Interface swaps in a minibinder against adenosylmethionine decarboxylase

The binder covered the face of a β-sheet and its flanking loops on adenosylmethionine decarboxylase from Pseudomonadota, a surface of mixed hydrophobic and polar side chains. All structures were modeled, and all binding outcomes were predicted from them rather than measured.

Target sequence: MDGLHLTADLYDCQCPAAWLVDAQALAALCNQAVADAGLTRMHDSWVPFPGHNGQPGGVTGVVLLAESHVAIHTWPELGHVTLDVYVCNFSGDNSAKAQQVVDTLVGALQPRRCQHQRLQRGSLQTGQGTAAGLPR

Starting binder, a helical design of 85 residues: SSEIDRMMRRMEELLKRGDIEGALEEFKRLKEMIERDTEVYAEMTRIVRDSGKYTNEELHRFYYESKDRGMSDEEILEELRRIAQ

Predicted starting complex, target first:
């Protein structure tokens, strides 16, 4: 069974602020990216963060797909986003569709800098904490 | 599914209390659970592929409703093999 974990850490996103602070707007963006990739959403769930110093908080969400999922988290005060896409290729190869979801969201969010990772299943056995990257 | 929504609500409660680390840990646990659920669901699609009887929506509903009833993943897969004959 092939599992693939795609991550993207997006810094200083130049997108409209609604995509960082409005759970309904971010959900619509993610669900459209999933649909555009030819994937079917089974369930999604979204939690807005409480605000800080009168500023709106970020959004956390998950989208369940048939053999994959998307997880996203925003920090609007910094313009940062973390994106995780996991695919299970047990019944077929979904890697290209998962990568398309990542690429579509990165393109829409317009980060000034983006850091990507691609991890095969079972490659998460680092004994050391990562020194860089956003909290996940 | 009710468990995913419950965990998201617990994360929201932790955030309201200012417990950012606790909320991020709950989100990590949620992601790990969903990874496992995705793997079981992929096995379900393999079991039923030859029958042609079930949509993804029906299988997804079957899986999460069975989990809400307290069935283990192995019990769910075994039941699916039986009804897919």
């Amino acid at each position: 069974m092939d599992g693939l974990h795609l991550t993207a850490d997006l810094y200083d996103c130049q997108c409209p602020a609604a995509w960082l602070v409005d759970a309904q707007a971010l959900a619509a963006l993610c669900n459209q990216a999933v649909a555009d990739a030819g994937l079917t959403r089974m369930h999604d769930s979204w939690v807005p963060f409480p605000g800080h110093n009168g500023q709106p908080g970020g959004v956390t969400g998950v989208v369940l797909l048939a053999e994959s999922h998307v997880a996203i988290h925003t920090w609007p005060e910094l313009g940062h986003v973390t994106l995780d896409v996991y695919v299970c290729n047990f019944s077929g190869d979904n890697s290209a569709k998962a990568q398309q979801v990542v690429d579509t969201l990165v393109g829409a969010l317009q980060p000034r800098r983006c850091q990507h990772q691609r991890l095969q299943r079972g490659s998460l056995q680092t004994g050391q904490g990562t020194a860089a990257g956003l909290p996940r | 599914s009710s468990e995913i929504d419950r965990m998201m609500r617990r994360m929201e409660e932790l955030l309201k209390r200012g417990d950012i680390e606790g909320a991020l840990e709950e989100f990590k646990r949620l992601k790990e659970m969903i990874e496992r659920d995705t793997e079981v669901y992929a096995e379900m699609t393999r079991i039923v592929r030859d029958s042609g009887k079930y949509t993804n929506e029906e299988l997804h509903r079957f899986y999460y409703e069975s989990k809400d009833r307290g069935m283990s993943d192995e019990e769910i897969l075994e039941e699916l093999r039986r009804i897919a004959q």

The binder's first helix lay along the target's Ser45 to Pro50, its second crossed the sheet from Thr60 and Val62 to Tyr86, and its third met the target's Met42, Leu64 and Ala66. Each variant introduced swaps into the running best binder and was compared with it.

The first variant was E12M/F27N/E39S. Binder Glu12 had touched target Val47, Phe27 had rested on target Thr60 and Val62, and Glu39 had met target Met1 and hydrogen-bonded to Tyr86. Predicted binding was greatly reduced. No reliable pose emerged, possibly because an aromatic contact and a hydrogen-bonding carboxylate were removed together.

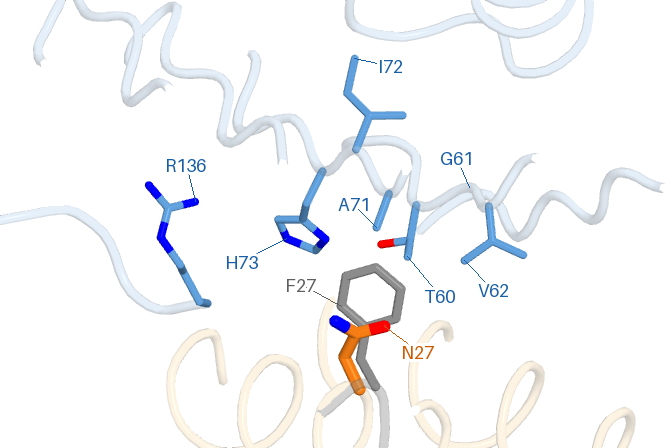
F27N on the earlier pose, with the old side chain gray, the new one orange and target residues, including Thr60, Val62 and Ala71, blue. Dashes in these pictures mark polar contacts in a single prediction; a bond that most other predictions lack is treated as absent in the text.

E57Q neutralized a third-helix glutamate that only grazed target Met42. This was a much poorer predicted binder, and it could not be placed with confidence. So marginal a contact did not explain the loss.

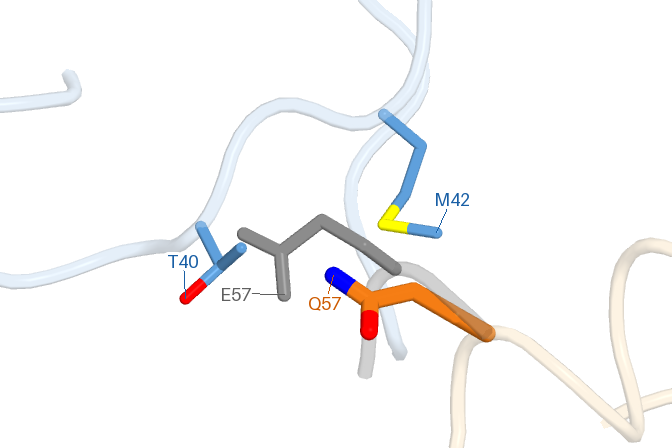
E57Q beside target Thr40 and Met42.

D5R/Y41F/Y64D altered three helices. Binder Asp5 had hydrogen-bonded to target His43 and Ser45, Tyr41 had touched target Ala66 and Glu67, and Tyr64 had lain against target Leu64. Predicted binding was sharply reduced, and the starting design remained the running best. With no dependable pose, the charge reversal at position 5 and the lost ring at 64 were only possible causes.

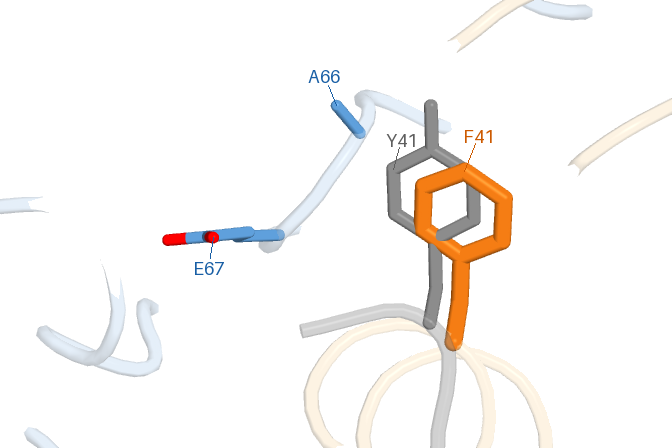
Y41F beside target Ala66 and Glu67.

A42F enlarged a second-helix alanine that touched target Cys88. The variant was a far better predicted binder and became the running best. Phe42 reached target Asp2, Cys88, Asn89 and Phe90, and its backbone hydrogen-bonded to that of Cys88. The ring probably filled space among these loops that a methyl group left open. Elsewhere, binder Met11 and Ile20 gained contact with target Phe49, while Asp5 lost its bond to target Ser45.

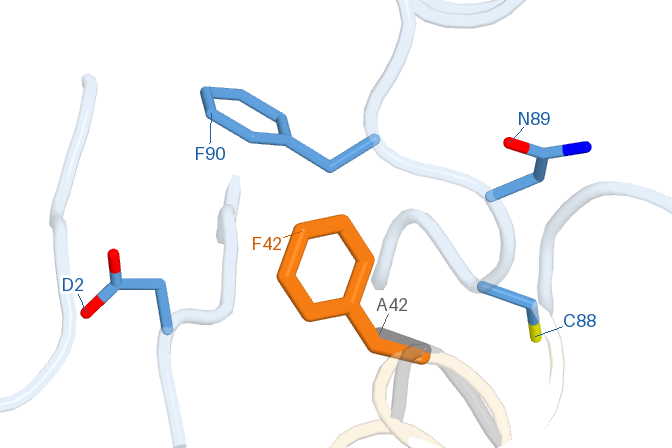
A42F among target Asp2, Cys88, Asn89 and Phe90, with the old binder laid onto the new pose.

E12Q/L15R/E35M replaced residues that touched, respectively, target Val47, the Phe49–Pro50 loop and Tyr86. Predicted binding was greatly reduced. No credible pose was found, and the contributions of the swaps could not be separated.

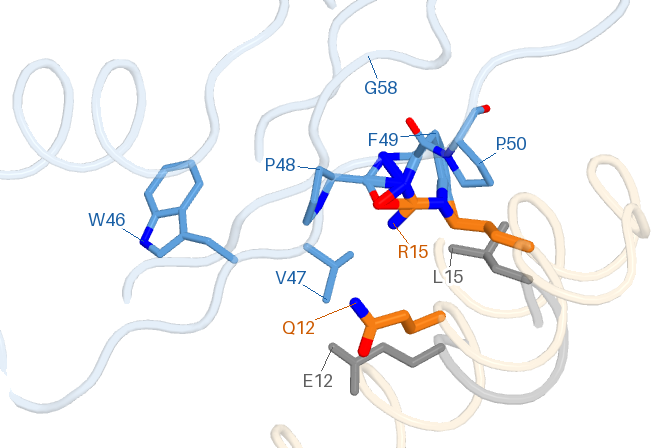
L15R and E12Q near target Val47, Phe49 and Pro50.

L15R was then made alone, replacing the leucine against target Phe49 and Pro50. It gave a poorer predicted binder. Arginine still reached both residues, but binder Ile20 lost contact with target Phe49. A charged group probably suited this nonpolar loop less well than leucine did.

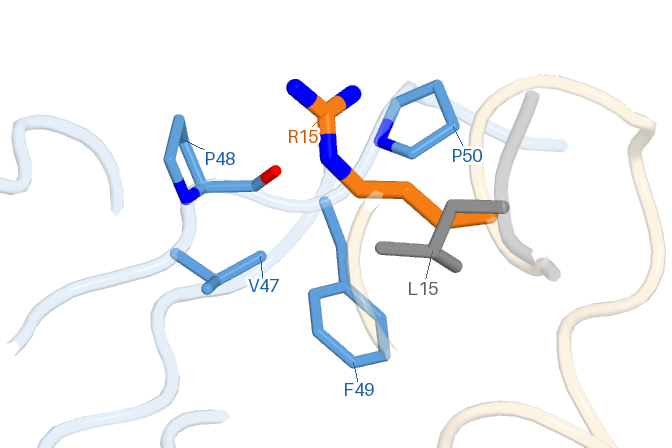
L15R beside target Phe49 and Pro50.

T38I replaced a second-helix threonine lying against target Tyr86, Val87 and Cys88. Predicted binding was reduced. Isoleucine touched target His69 and Tyr86 but not Val87 or Cys88, and binder Phe42 and Thr45 both lost target Asn89. In this background, the larger side chain may have disturbed the fit against the loop.

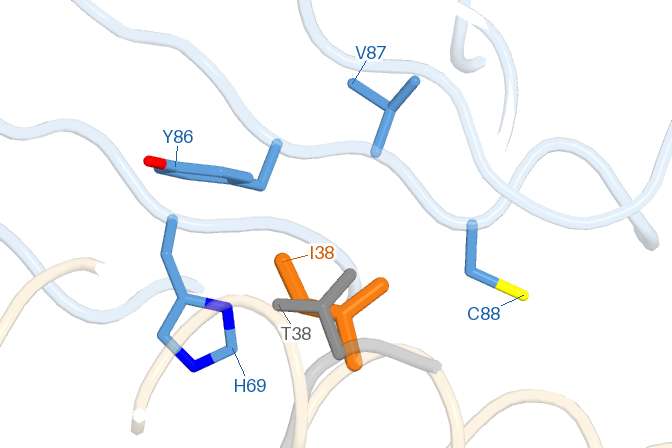
T38I near target His69, Tyr86, Val87 and Cys88.

L15R/E35M/T38D changed the leucine at the target's Phe49 loop and two residues bordering target Tyr86. The result was a poorer predicted binder. Asp38 hydrogen-bonded to target Ser68 and His69, and Met35 reached target His5, but binder Ile20 and Ala23 parted from the Phe49 loop. Arg15, unfavorable alone, could have accounted for the decline.

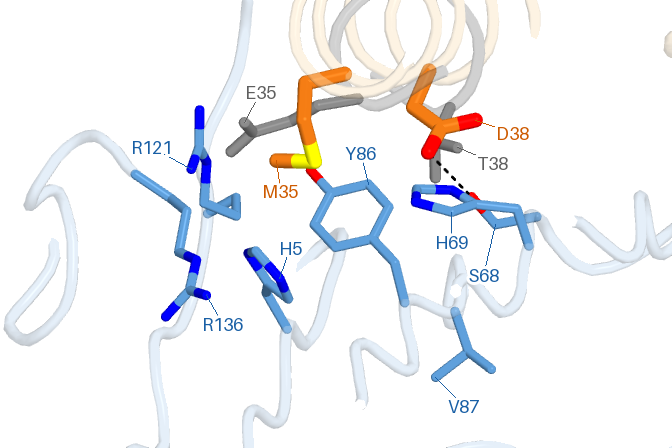
T38D and E35M near target His5, Ser68, His69 and Tyr86.

R61Q shortened a third-helix arginine that leaned on target Met42. Predicted binding was greatly reduced. Glutamine made no lasting contact, the pose shifted, and binder His60 lost target Leu64. The long arginine side chain may have helped hold this edge of the interface in place.

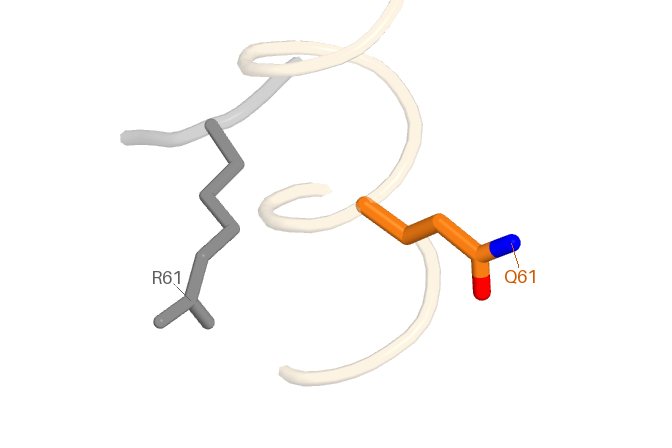
R61Q with the old binder laid onto the new pose and no target residue near enough to draw.

In M11I/L15R/T38D, the methionine had touched target Phe49 and Thr60, the leucine Phe49 and Pro50, and the threonine Tyr86 through Cys88. This variant was a poorer predicted binder. Ile11 kept only target Phe49, and Asp38 again hydrogen-bonded to target Ser68 and His69. Binder Arg15 remained a plausible cause.

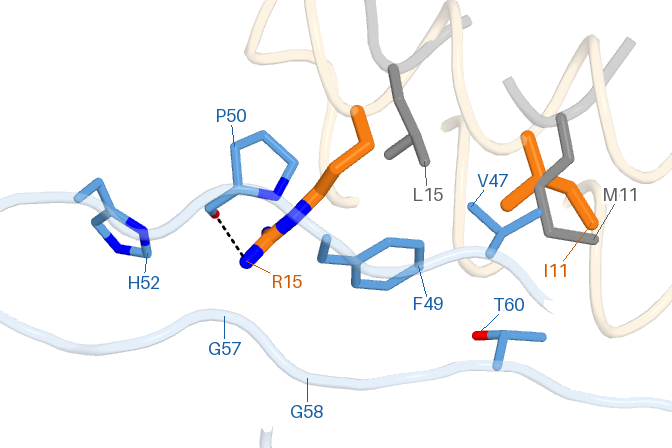
L15R and M11I near target Phe49, Pro50 and Thr60.

D5E/F42L/T45L replaced the aspartate bonded to target His43, the ring against the target's Cys88 loop and a threonine touching target Asn89. Predicted binding was severely reduced, leaving the A42F design as the running best. The variant had no reliable pose. Loss of the ring was a likely contributor, given its earlier effect.

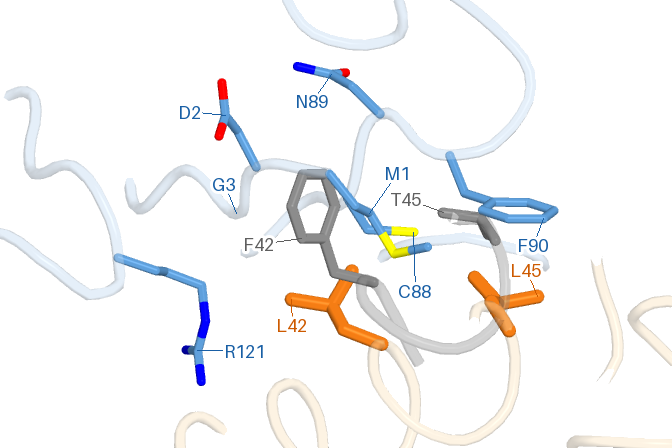
F42L and T45L near target Cys88, Asn89 and Phe90.

Next came T38D/Y41I/L80V. Binder Thr38 had touched target Tyr86 through Cys88, Tyr41 had touched target Cys88 and hydrogen-bonded to the Ala66 backbone, and Leu80 had no persistent target contact. Predicted binding was improved, and all three swaps were carried forward. Asp38 lay against target Ser68 and Tyr86 and hydrogen-bonded to His69, whereas neither Ile41 nor Val80 engaged the target consistently. Binder Ile34 regained target Leu64. The polar bond or a resettling of the helix may have helped, but no swap was isolated.

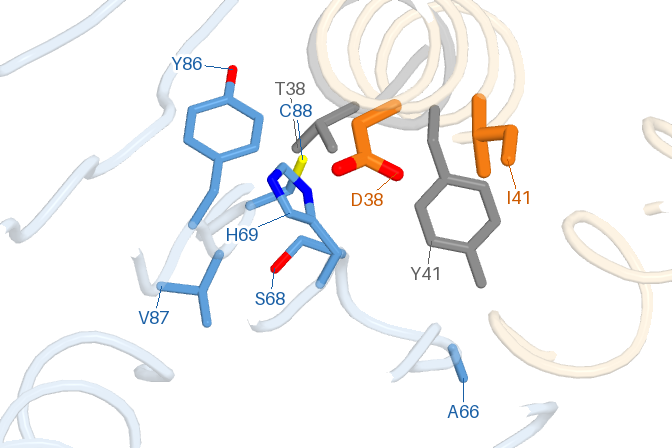
T38D and Y41I near target Ala66, Ser68, His69 and Tyr86.

M11I/E35M replaced a methionine on target Val47, Phe49 and Thr60 and a glutamate that touched target His69 and formed a salt bridge with Arg121. The pair made a better predicted binder, which became the running best. Ile11 touched only target Phe49, while Met35 spread across target His5, His69 and Tyr86. Flexible, nonpolar contact with these rings may have outweighed the salt bridge, although Ile11 could also have contributed. Both swaps had previously appeared only alongside L15R.

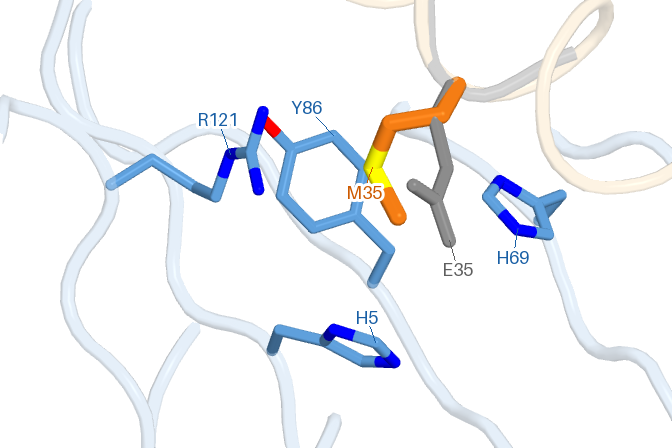
E35M among target His5, His69, Tyr86 and Arg121.

E12Q/I34H changed the glutamate on target Val47 and an isoleucine seated on target Val62, Leu64 and His69. Predicted binding was greatly reduced. The binder adopted another pose, with Gln12 at target Cys88 and His34 lacking a stable partner. A polar ring probably fitted the largely hydrophobic seat badly.

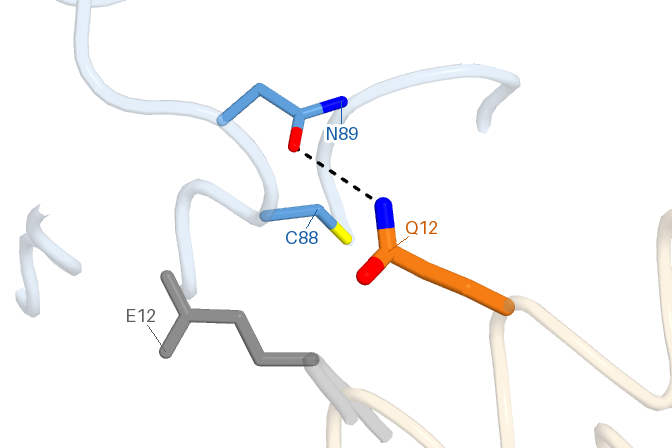
E12Q near target Cys88 and Asn89, with the old binder laid onto the new pose.

I34N changed only that isoleucine on target Val62, Leu64 and His69. It too gave a much poorer predicted binder. The pose again changed, and asparagine held no regular contact, suggesting that nonpolar contact at position 34 helped set the binder's placement on the sheet.

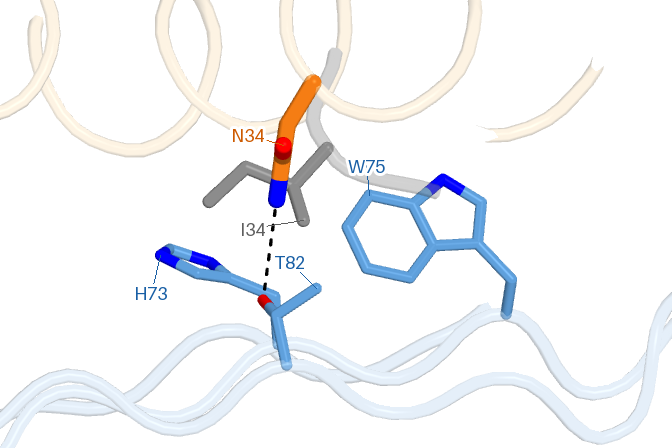
I34N with target His73, Trp75 and Thr82, the old binder laid onto the new pose.

D5I/E39K/V40L followed. Binder Asp5 had hydrogen-bonded to target His43, Glu39 had hydrogen-bonded to target Tyr86 and paired with Arg121, and Val40 had no consistent partner. Predicted binding was strongly reduced. Ile5 touched target His43 without the hydrogen bond, Lys39 only brushed target Arg121, and Leu40 stayed uninvolved. Lost polar bonds and a positive charge facing arginine were likely causes.

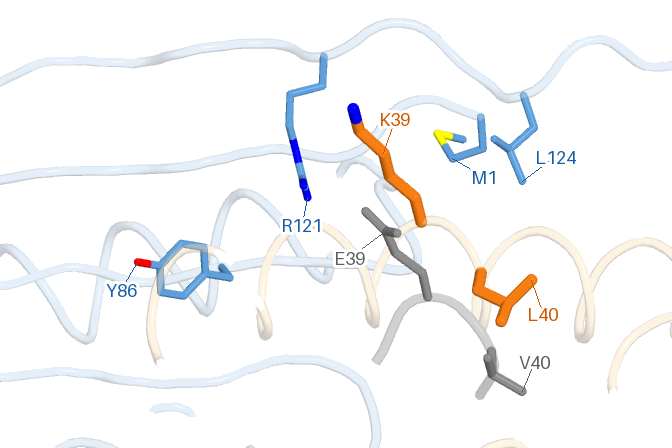
E39K and V40L near target Met1, Tyr86 and Arg121.

L15A/D38I/R46K replaced the leucine on target Phe49 and Pro50, the aspartate bonded to target His69 and an arginine by then without a stable target contact. Predicted binding was improved, and the swaps were kept. Ala15 retained target Phe49, Ile38 touched target Glu67, Ser68, His69, Tyr86 and Cys88, and Lys46 skimmed target Met1. Binder Glu32 gained a salt bridge to target Arg121. Because isoleucine at 38 had earlier done worse than threonine, its broader fit here may have depended on the intervening changes at binder positions 35 and 41. Its share of the gain was not isolated.

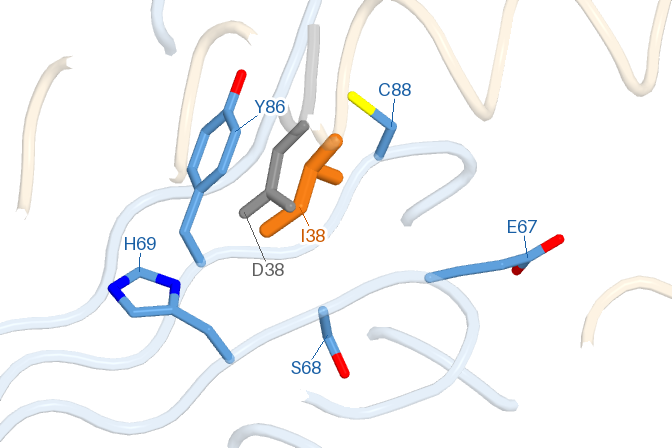
D38I among target Glu67, Ser68, His69, Tyr86 and Cys88.

This last variant was the best overall and a far better predicted binder than the start, from which it differed by M11I/L15A/E35M/T38I/Y41I/A42F/R46K/L80V. Its interface was modeled with confidence.

Final binder: SSEIDRMMRRIEELAKRGDIEGALEEFKRLKEMIMRDIEVIFEMTKIVRDSGKYTNEELHRFYYESKDRGMSDEEILEEVRRIAQ

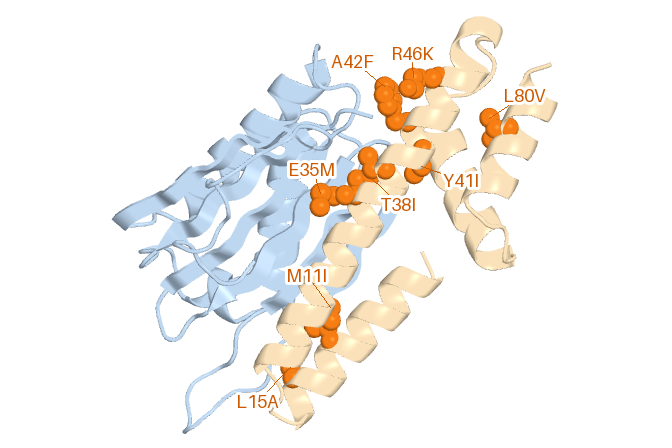
The final complex, with the target pale blue, the binder pale orange and side chains that differ from the start as orange spheres.

The predictions favored a mostly nonpolar second-helix face across the target's sheet. Single swaps supported a large aromatic residue at binder position 42 against the target's Cys88 loop, isoleucine at 34 on target Val62 and Leu64, and retention of binder Glu57 and Arg61 beside target Met42. Combined swaps gave weaker support to binder Phe27 over target Thr60, Ile11 on target Phe49, Met35 against target His5 and Tyr86, and acidic residues at binder positions 5 and 39, facing target His43 and Arg121 respectively. Binder position 38 accommodated aspartate or isoleucine depending on the accompanying swaps, and position 15 accommodated leucine or alanine. The predictions disfavored arginine against the target's Phe49 loop, polar residues at binder position 34, glutamine at 57 or 61 and, less certainly, lysine at 39 or replacement of binder Glu12.